Substitutions in a minibinder against an LTXXQ motif family protein

The target was an LTXXQ motif family protein from Burkholderiaceae.

Target sequence: MTVATHDQVDTRISGLHTRLQITAAQEDLWQKVAQVMRDNAGTMDSLRQTRASHANSMSAVDDLKSYGQIADAHADGIRKLTSAFQALYDSMSDVQKKNADLIFQTDHHHSAKKG

Starting binder sequence: SDDDEIEKNPLALFKFAWRVEEALYEREAAGELSQELSDAYFRVYIYKSLFAAGELNEEEIRSFARLLRRTERRLQ

Predicted structure:
């Protein structure tokens, strides 16, 4: 169904499970990470819906406040994700950690990058 | 260049990210998100979250802007 965004989040979560080679011993830790991802997606859905419902009546100040709420939710969401992900990451083999780094890590090597 | 200018305006970059994310959301809701776009959506979320937290350096902000432009092009 086109309205069922949970199916796409679950598909993405399932794909990550495979790519990270999550073992049976890691499954409980993985489910905590997955639940944070679902919760974060739900929070974004709610903020998107709230913003859309006020589209006709938003002043410039309302618009800035809406973006502020979105930014706060993102910062809180990544903090929760980091907390859950830390425990999973600590349980990972070297191969798993390399995969996780490729998937999650941004390009933030300050001294190793040109320019 | 125009690319460098958006990178220097945090509100403009955040609004651009939101617009790209809305287009991804609409494609996902329609069941039309390819694997490549699904991966891009995840990376947009991670970059946007780190940007909001003040955790991206200048090179990473440039990478974020490039990701957004590439993703927008794919959504055409």
């Amino acid at each position: 169904m086109t309205v069922a965004t949970h199916d796409q989040v679950d598909t993405r979560i399932s794909g990550l499970h495979t790519r990270l080679q999550i073992t049976a011993a890691q499954e409980d830790l993985w489910q905590k990470v997955a639940q944070v991802m679902r919760d974060n997606a739900g929070t974004m859905d709610s903020l998107r819906q709230t913003r859309a419902s006020h589209a006709n009546s938003m002043s410039a100040v309302d618009d800035l406040k809406s973006y502020g709420q979105i930014a706060d939710a993102h910062a809180d969401g990544i903090r929760k994700l980091t907390s859950a992900f830390q425990a999973l990451y600590d349980s990972m083999s070297d191969v798993q950690k390399k995969n996780a780094d490729l998937i999650f890590q941004t390009d933030h090597h300050h001294s190793a990058k040109k320019g | 260049s125009d690319d460098d200018e958006i990178e220097k305006n945090p509100l403009a970059l955040f609004k651009f990210a939101w617009r790209v994310e809305e287009a991804l959301y609409e494609r996902e809701a329609a069941g039309e998100l390819s694997q490549e776009l699904s991966d891009a959506y995840f990376r947009v979320y991670i970059y946007k979250s780190l940007f909001a937290a003040g955790e991206l350096n200048e090179e990473e902000i440039r990478s974020f802007a490039r990701l957004l432009r590439r993703t927008e092009r794919r959504l055409q």

All structures were predicted, and every judgment of binding was computed from their interfaces rather than measured.

1. The first candidate carried F42→Y/Y45→F in binder helix 3. F42 had rested against target R12, L16, M37, I103 and F104, while Y45 had touched target H74 and hydrogen-bonded to N40. The pair was predicted to impair binding severely, leaving the starting design as the incumbent. Y42 retained only I103 and F104, and F45 only H74. A hydroxyl may have suited the largely nonpolar pocket poorly, although the lost hydrogen bond could also have mattered.

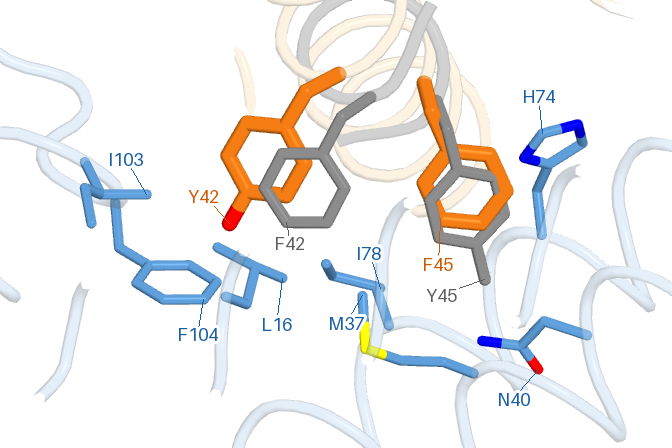
F42→Y/Y45→F, with old side chains gray, new ones orange, and target residues including L16, N40, H74 and F104 blue. These views use one predicted model apiece and draw its polar contacts as dashes; the text follows the consensus of the predictions, so the two can differ.

2. In A29→L/E59→R, the original residues had only grazed target T2 and H109, respectively. The change was predicted to be neutral and was not kept. L29 brushed target M1 and T5, and R59 lay against target H108, peripheral contacts that apparently added little.

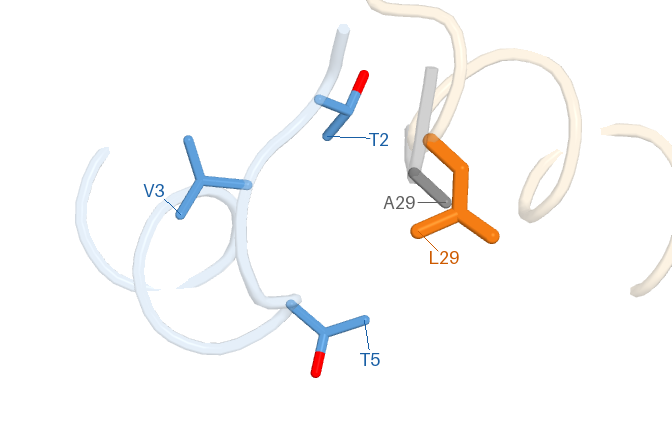
A29→L beside target T2, V3 and T5.

3. A29→H/L56→S replaced the same alanine and a loop leucine that had skimmed target T106. This candidate was computed to be unfavorable and was dropped. H29 lightly touched target A4 and Q8, while S56 made no lasting contact. Such marginal interactions did not explain the loss.

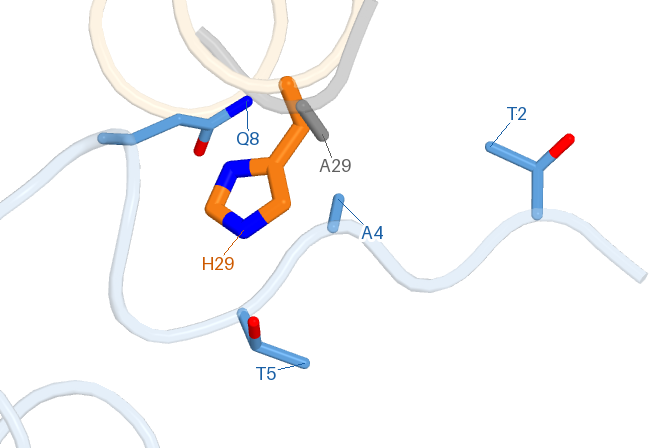
A29→H with target T2, A4, T5 and Q8.

4. Before Y25→R/S49→N, binder Y25 had leaned on target T5 and R48 and hydrogen-bonded to D45, while S49 had sat against target H74 and I78, hydrogen-bonding to the histidine. The substitutions were predicted to be strongly deleterious, and the incumbent stood. The binder could not be placed reliably, so repulsion from target R48 and crowding near H74 remained conjectures.

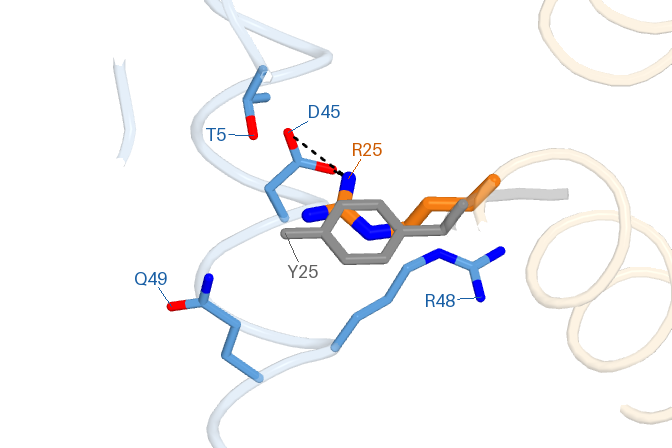
Y25→R among target T5, D45, R48 and Q49.

5. A30→D altered a helix 2 residue with no persistent target contact. Predicted binding was essentially unchanged, and alanine stayed. The aspartate also failed to engage the target, suggesting that this position lay outside the interface.

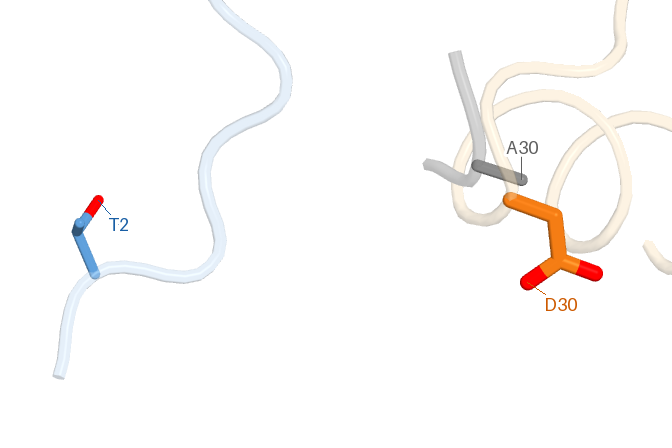
A30→D shown with target T2.

6. L11→F/Y25→H changed a leucine touching target L64 and the tyrosine spanning target T5, D45 and R48. Computed to be neutral, the pair was set aside. F11 reached target Y67 as well as L64, and H25 lay against R48 with a hydrogen bond to it. The new contacts may have offset those lost with T5 and D45.

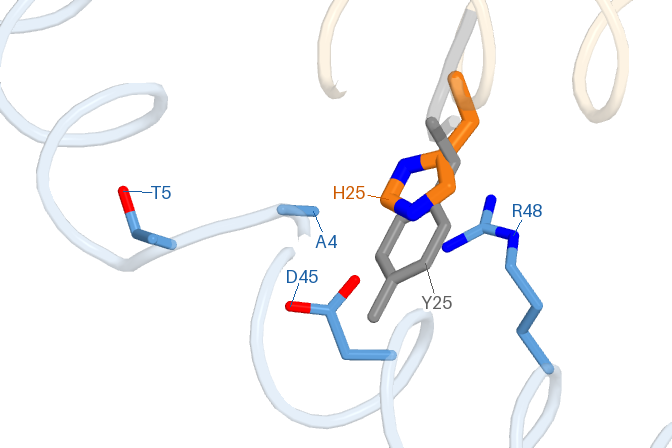
Y25→H near target A4, T5, D45 and R48.

7. A30→G removed a methyl group that had no regular partner on the target. The substitution was predicted to be neutral and was not adopted. Glycine likewise made no contact; elsewhere, binder I46 met target F104 without evident benefit.

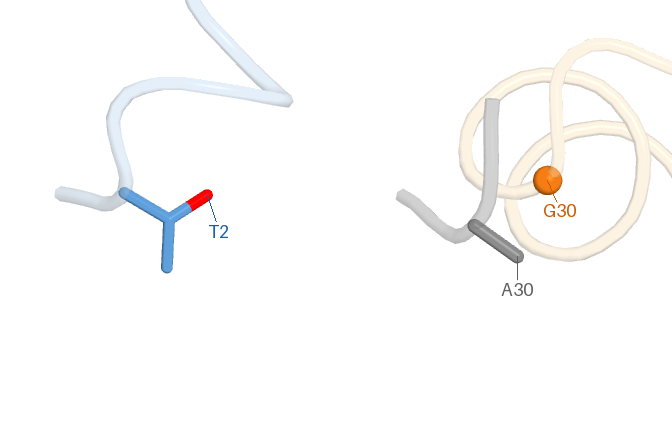
A30→G shown with target T2.

8. E59→M/E60→Q removed two charges from helix 4. E59 had grazed target H109, and E60 had hydrogen-bonded to target T106 and H108. The computed effect was negligible, so the incumbent remained. M59 touched target H110, while Q60 kept the bond to T106, suggesting that an amide could serve there in place of a carboxylate.

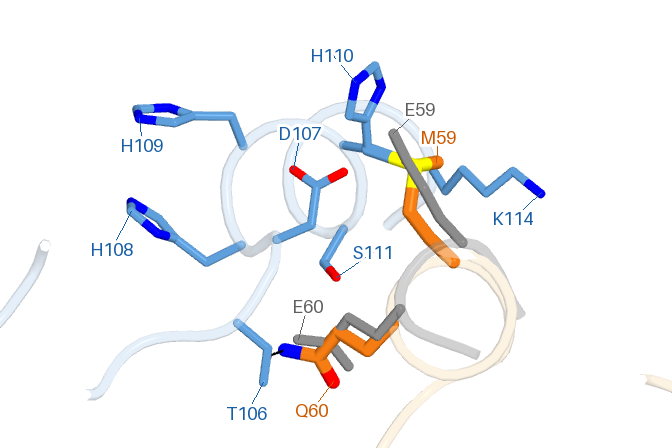
E59→M/E60→Q alongside target residues including T106, H108, H109 and H110.

9. D39→R/E60→D reversed the charge of a residue salt-bridged to target R19 and shortened the glutamate bonded to target T106 and H108. The candidate was predicted to impair binding and was discarded. R39 still touched R19 but could not form a salt bridge, and D60 scarcely reached its partners. Either loss could have outweighed new contacts elsewhere, including a bridge from binder R43 to target D107.

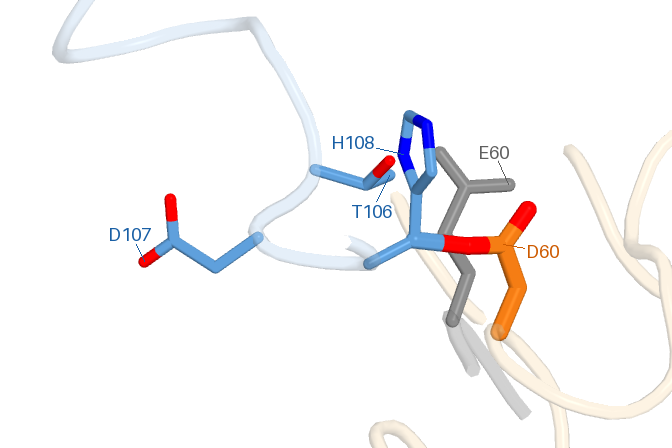
E60→D facing target T106, D107 and H108.

10. A29→S added a hydroxyl to the alanine bordering target T2. It was predicted neither to improve nor to impair binding, and was not retained. Serine merely brushed target Q8, consistent with a position on the rim of the site.

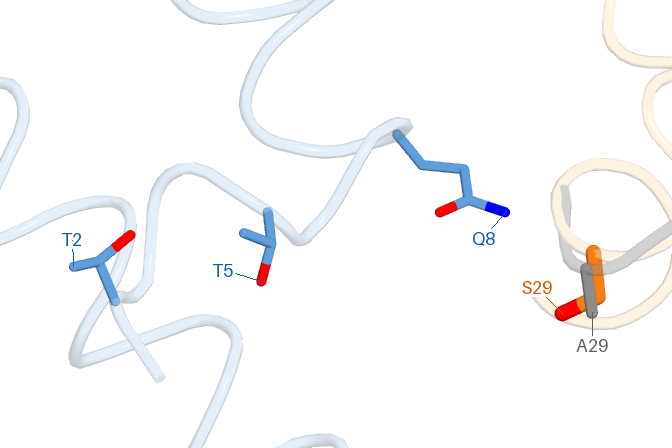
A29→S beside target T2, T5 and Q8.

11. F14→Y/E28→A involved two helix 2 residues. F14 had nestled against target Y67, I70 and A71, while E28 had touched target Q8 and formed a salt bridge with R12. The result was computed to be highly unfavorable, and the incumbent held. No dependable binding arrangement emerged; burial of a hydroxyl and removal of the bridge were both possible causes.

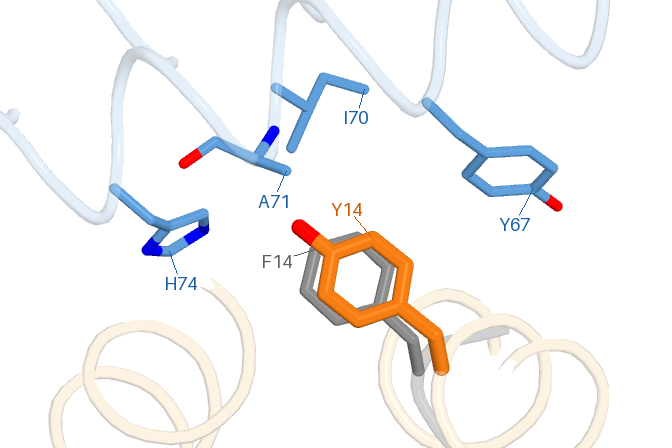
F14→Y with target Y67, I70, A71 and H74.

12. F14→L/S49→H removed the ring lying on target Y67, I70 and A71 and enlarged the serine beside target H74 and I78. Binding was predicted to be greatly impaired, and neither substitution was kept. The modelled complex was too uncertain to assign contacts. As with asparagine, a larger residue at binder position 49 may have lacked room, but neither variant was tested alone.

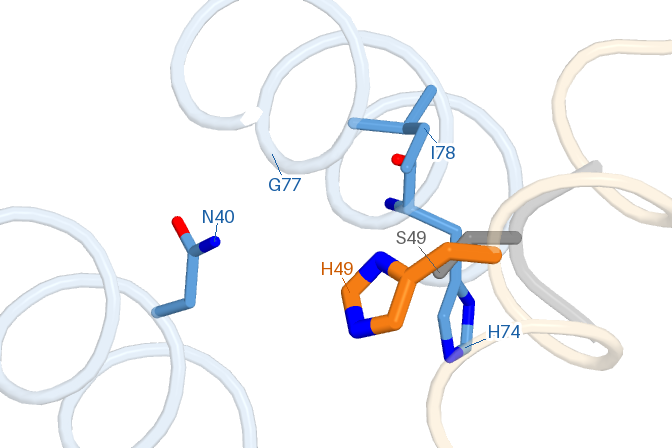
S49→H among target N40, H74, G77 and I78.

13. E28→Q/S49→G neutralized the partner of target R12 and removed the hydroxyl bonded to target H74. This pair was predicted to be neutral and did not displace the incumbent. Q28 hydrogen-bonded to target Q8 and R12, whereas G49 made only glancing contacts. Binder E60 lost its bond to target T106, but binder E22 gained a salt bridge with target R48. Replacement polar interactions may have balanced the losses.

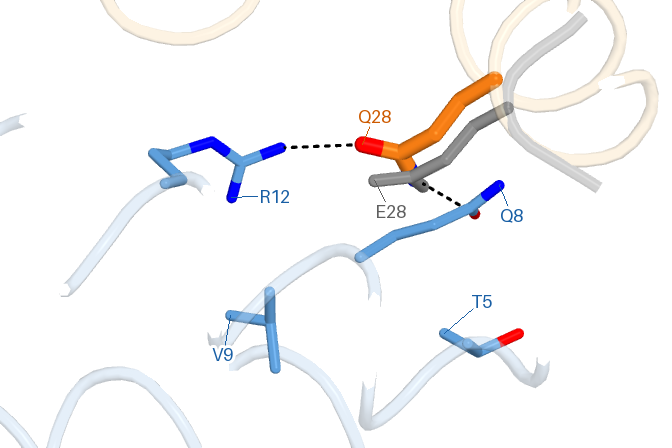
E28→Q near target T5, Q8, V9 and R12.

14. D39→E/F42→Y lengthened the acid paired with target R19 and added a hydroxyl to the ring seated among target R12, L16, M37, I103 and F104. Predicted to be deleterious, the candidate was dropped. E39 preserved the salt bridge, but Y42 retained only L16 and I103. Tyrosine had now lost pocket contacts in both candidates containing it, making it the likelier cause.

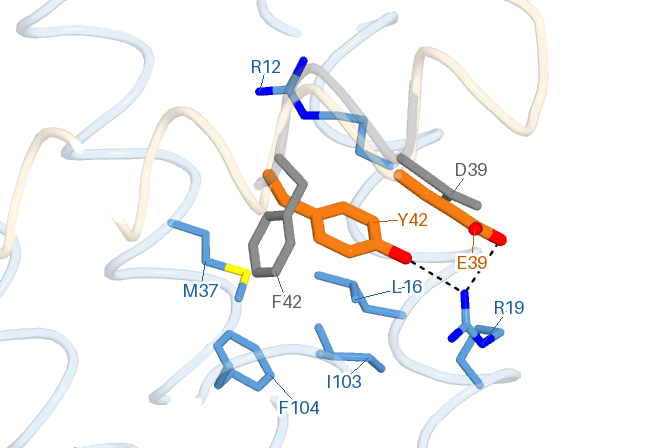
D39→E/F42→Y with target R12, L16, R19, M37, I103 and F104.

15. E28→L/L56→H replaced the glutamate engaging target Q8 and R12 and the loop leucine near target T106. The combination was computed to be strongly unfavorable and was rejected. L28 touched only Q8, H56 had no stable partner, and binder E60 lost its bond to T106. Unlike glutamine, leucine could not hydrogen-bond to R12, a plausible cost, although replacing L56 had also accompanied an earlier decline.

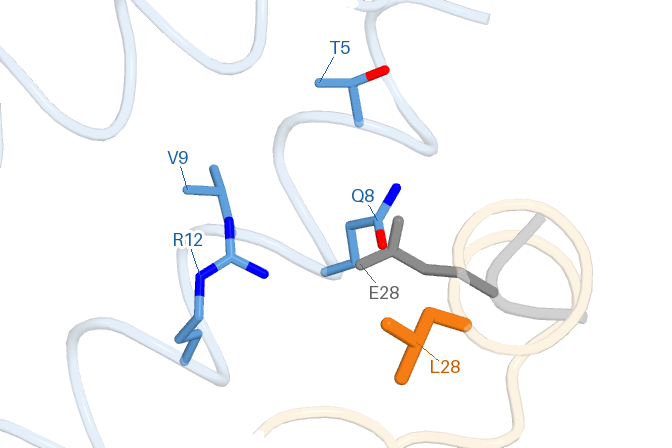
E28→L near target T5, Q8, V9 and R12.

16. W18→Y exchanged the helix 2 aromatic that had lain against target R48, R51, Y67 and I70. The substitution was predicted to improve binding, and this candidate became the incumbent. Y18 kept contact with R51, Y67 and I70. The smaller ring may have fitted more comfortably, though the contacts alone did not account for the gain.

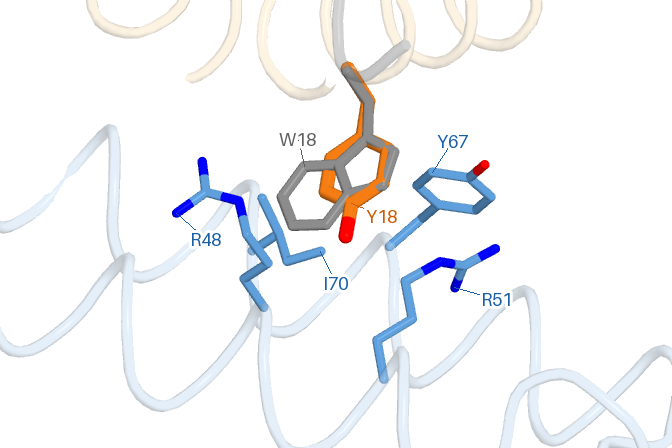
W18→Y against target R48, R51, Y67 and I70.

17. Y45→W/E60→Q was made with Y18 in place. Y45 had touched target H74 and hydrogen-bonded to N40, and E60 had bonded to target T106. The pair was predicted to be beneficial and was carried forward. W45 contacted N40 and H74 and extended to target G77, I78 and L81, while Q60 preserved its bond. Binder F42 traded target I103 and F104 for M37, and binder I46 met F104. Since Q60 had appeared in a neutral candidate, the indole's broader nonpolar surface was the likelier source of the gain.

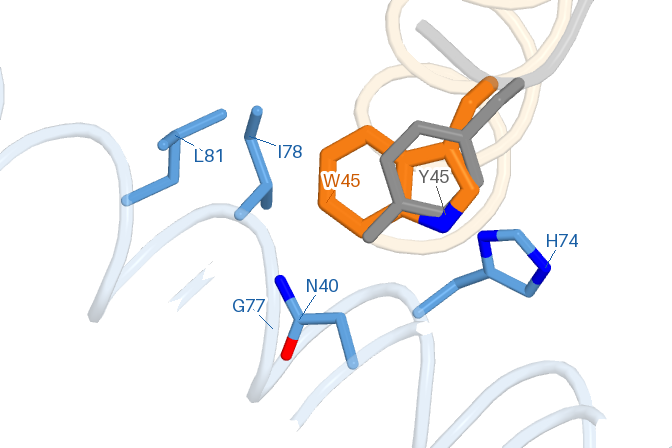
Y45→W among target N40, H74, G77, I78 and L81.

18. S38→A/K48→F modified helix 3 of the new incumbent, where S38 had grazed target R12 and K48 had touched and hydrogen-bonded to target H74. The change was computed to be favorable, and both substitutions were kept. A38 settled against target T11 and R12, and F48 against H74, which gained a hydrogen bond from binder E21. Binder K15 lost a salt bridge to target D63. Better nonpolar packing or alanine's preference for helices may have helped, but the two contributions could not be separated.

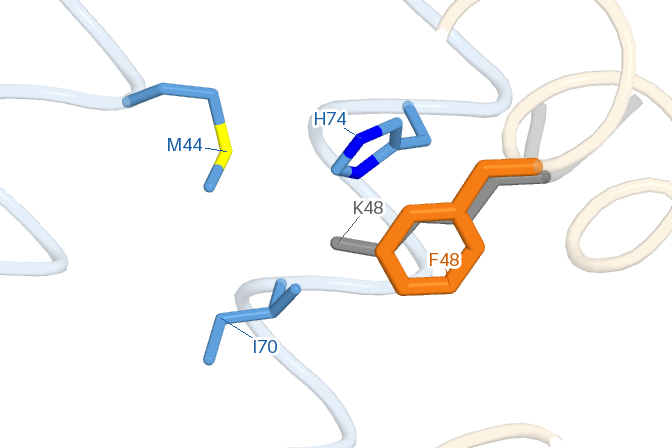
K48→F beside target M44, I70 and H74.

The best design overall was candidate 18, carrying W18→Y/S38→A/Y45→W/K48→F/E60→Q, a combination predicted to improve binding greatly over the start.

Final binder sequence: SDDDEIEKNPLALFKFAYRVEEALYEREAAGELSQELADAYFRVWIYFSLFAAGELNEEQIRSFARLLRRTERRLQ

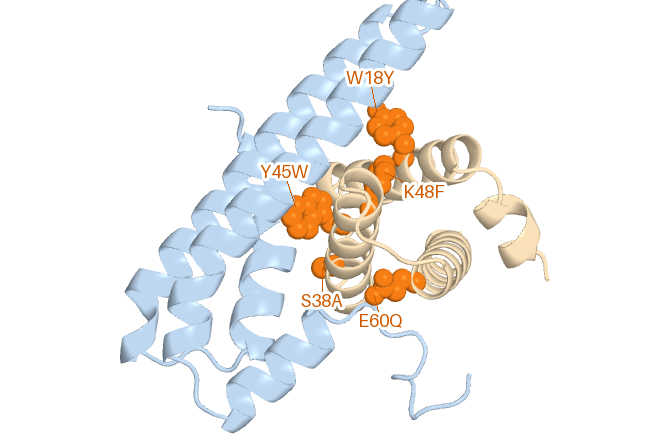
The final complex, with the target pale blue, the binder pale orange, and side chains differing from the start as orange spheres.

For this target, the predictions favored an aromatic face across binder helices 2 and 3. Phenylalanine at 14 and tyrosine at 18 covered target Y67 and I70, and phenylalanine at 42 occupied the pocket of target L16, M37, I103 and F104. Tryptophan at 45 reached target I78 and L81, and phenylalanine at 48 met target H74. Small residues suited binder positions 38 and 49.

Around this core, the favored designs kept polar partners: glutamate or glutamine at 28 for target R12, an acid at 39 for target R19, and glutamine or glutamate at 60 for target T106. Binder positions 29, 30 and 59 offered no predicted gain. The predictions argued against tyrosine at 42, larger residues at 49, nonpolar residues at 28, arginine at 25 or 39, aspartate at 60, and replacement of binder F14 or L56, although each of these cautions rested on paired substitutions.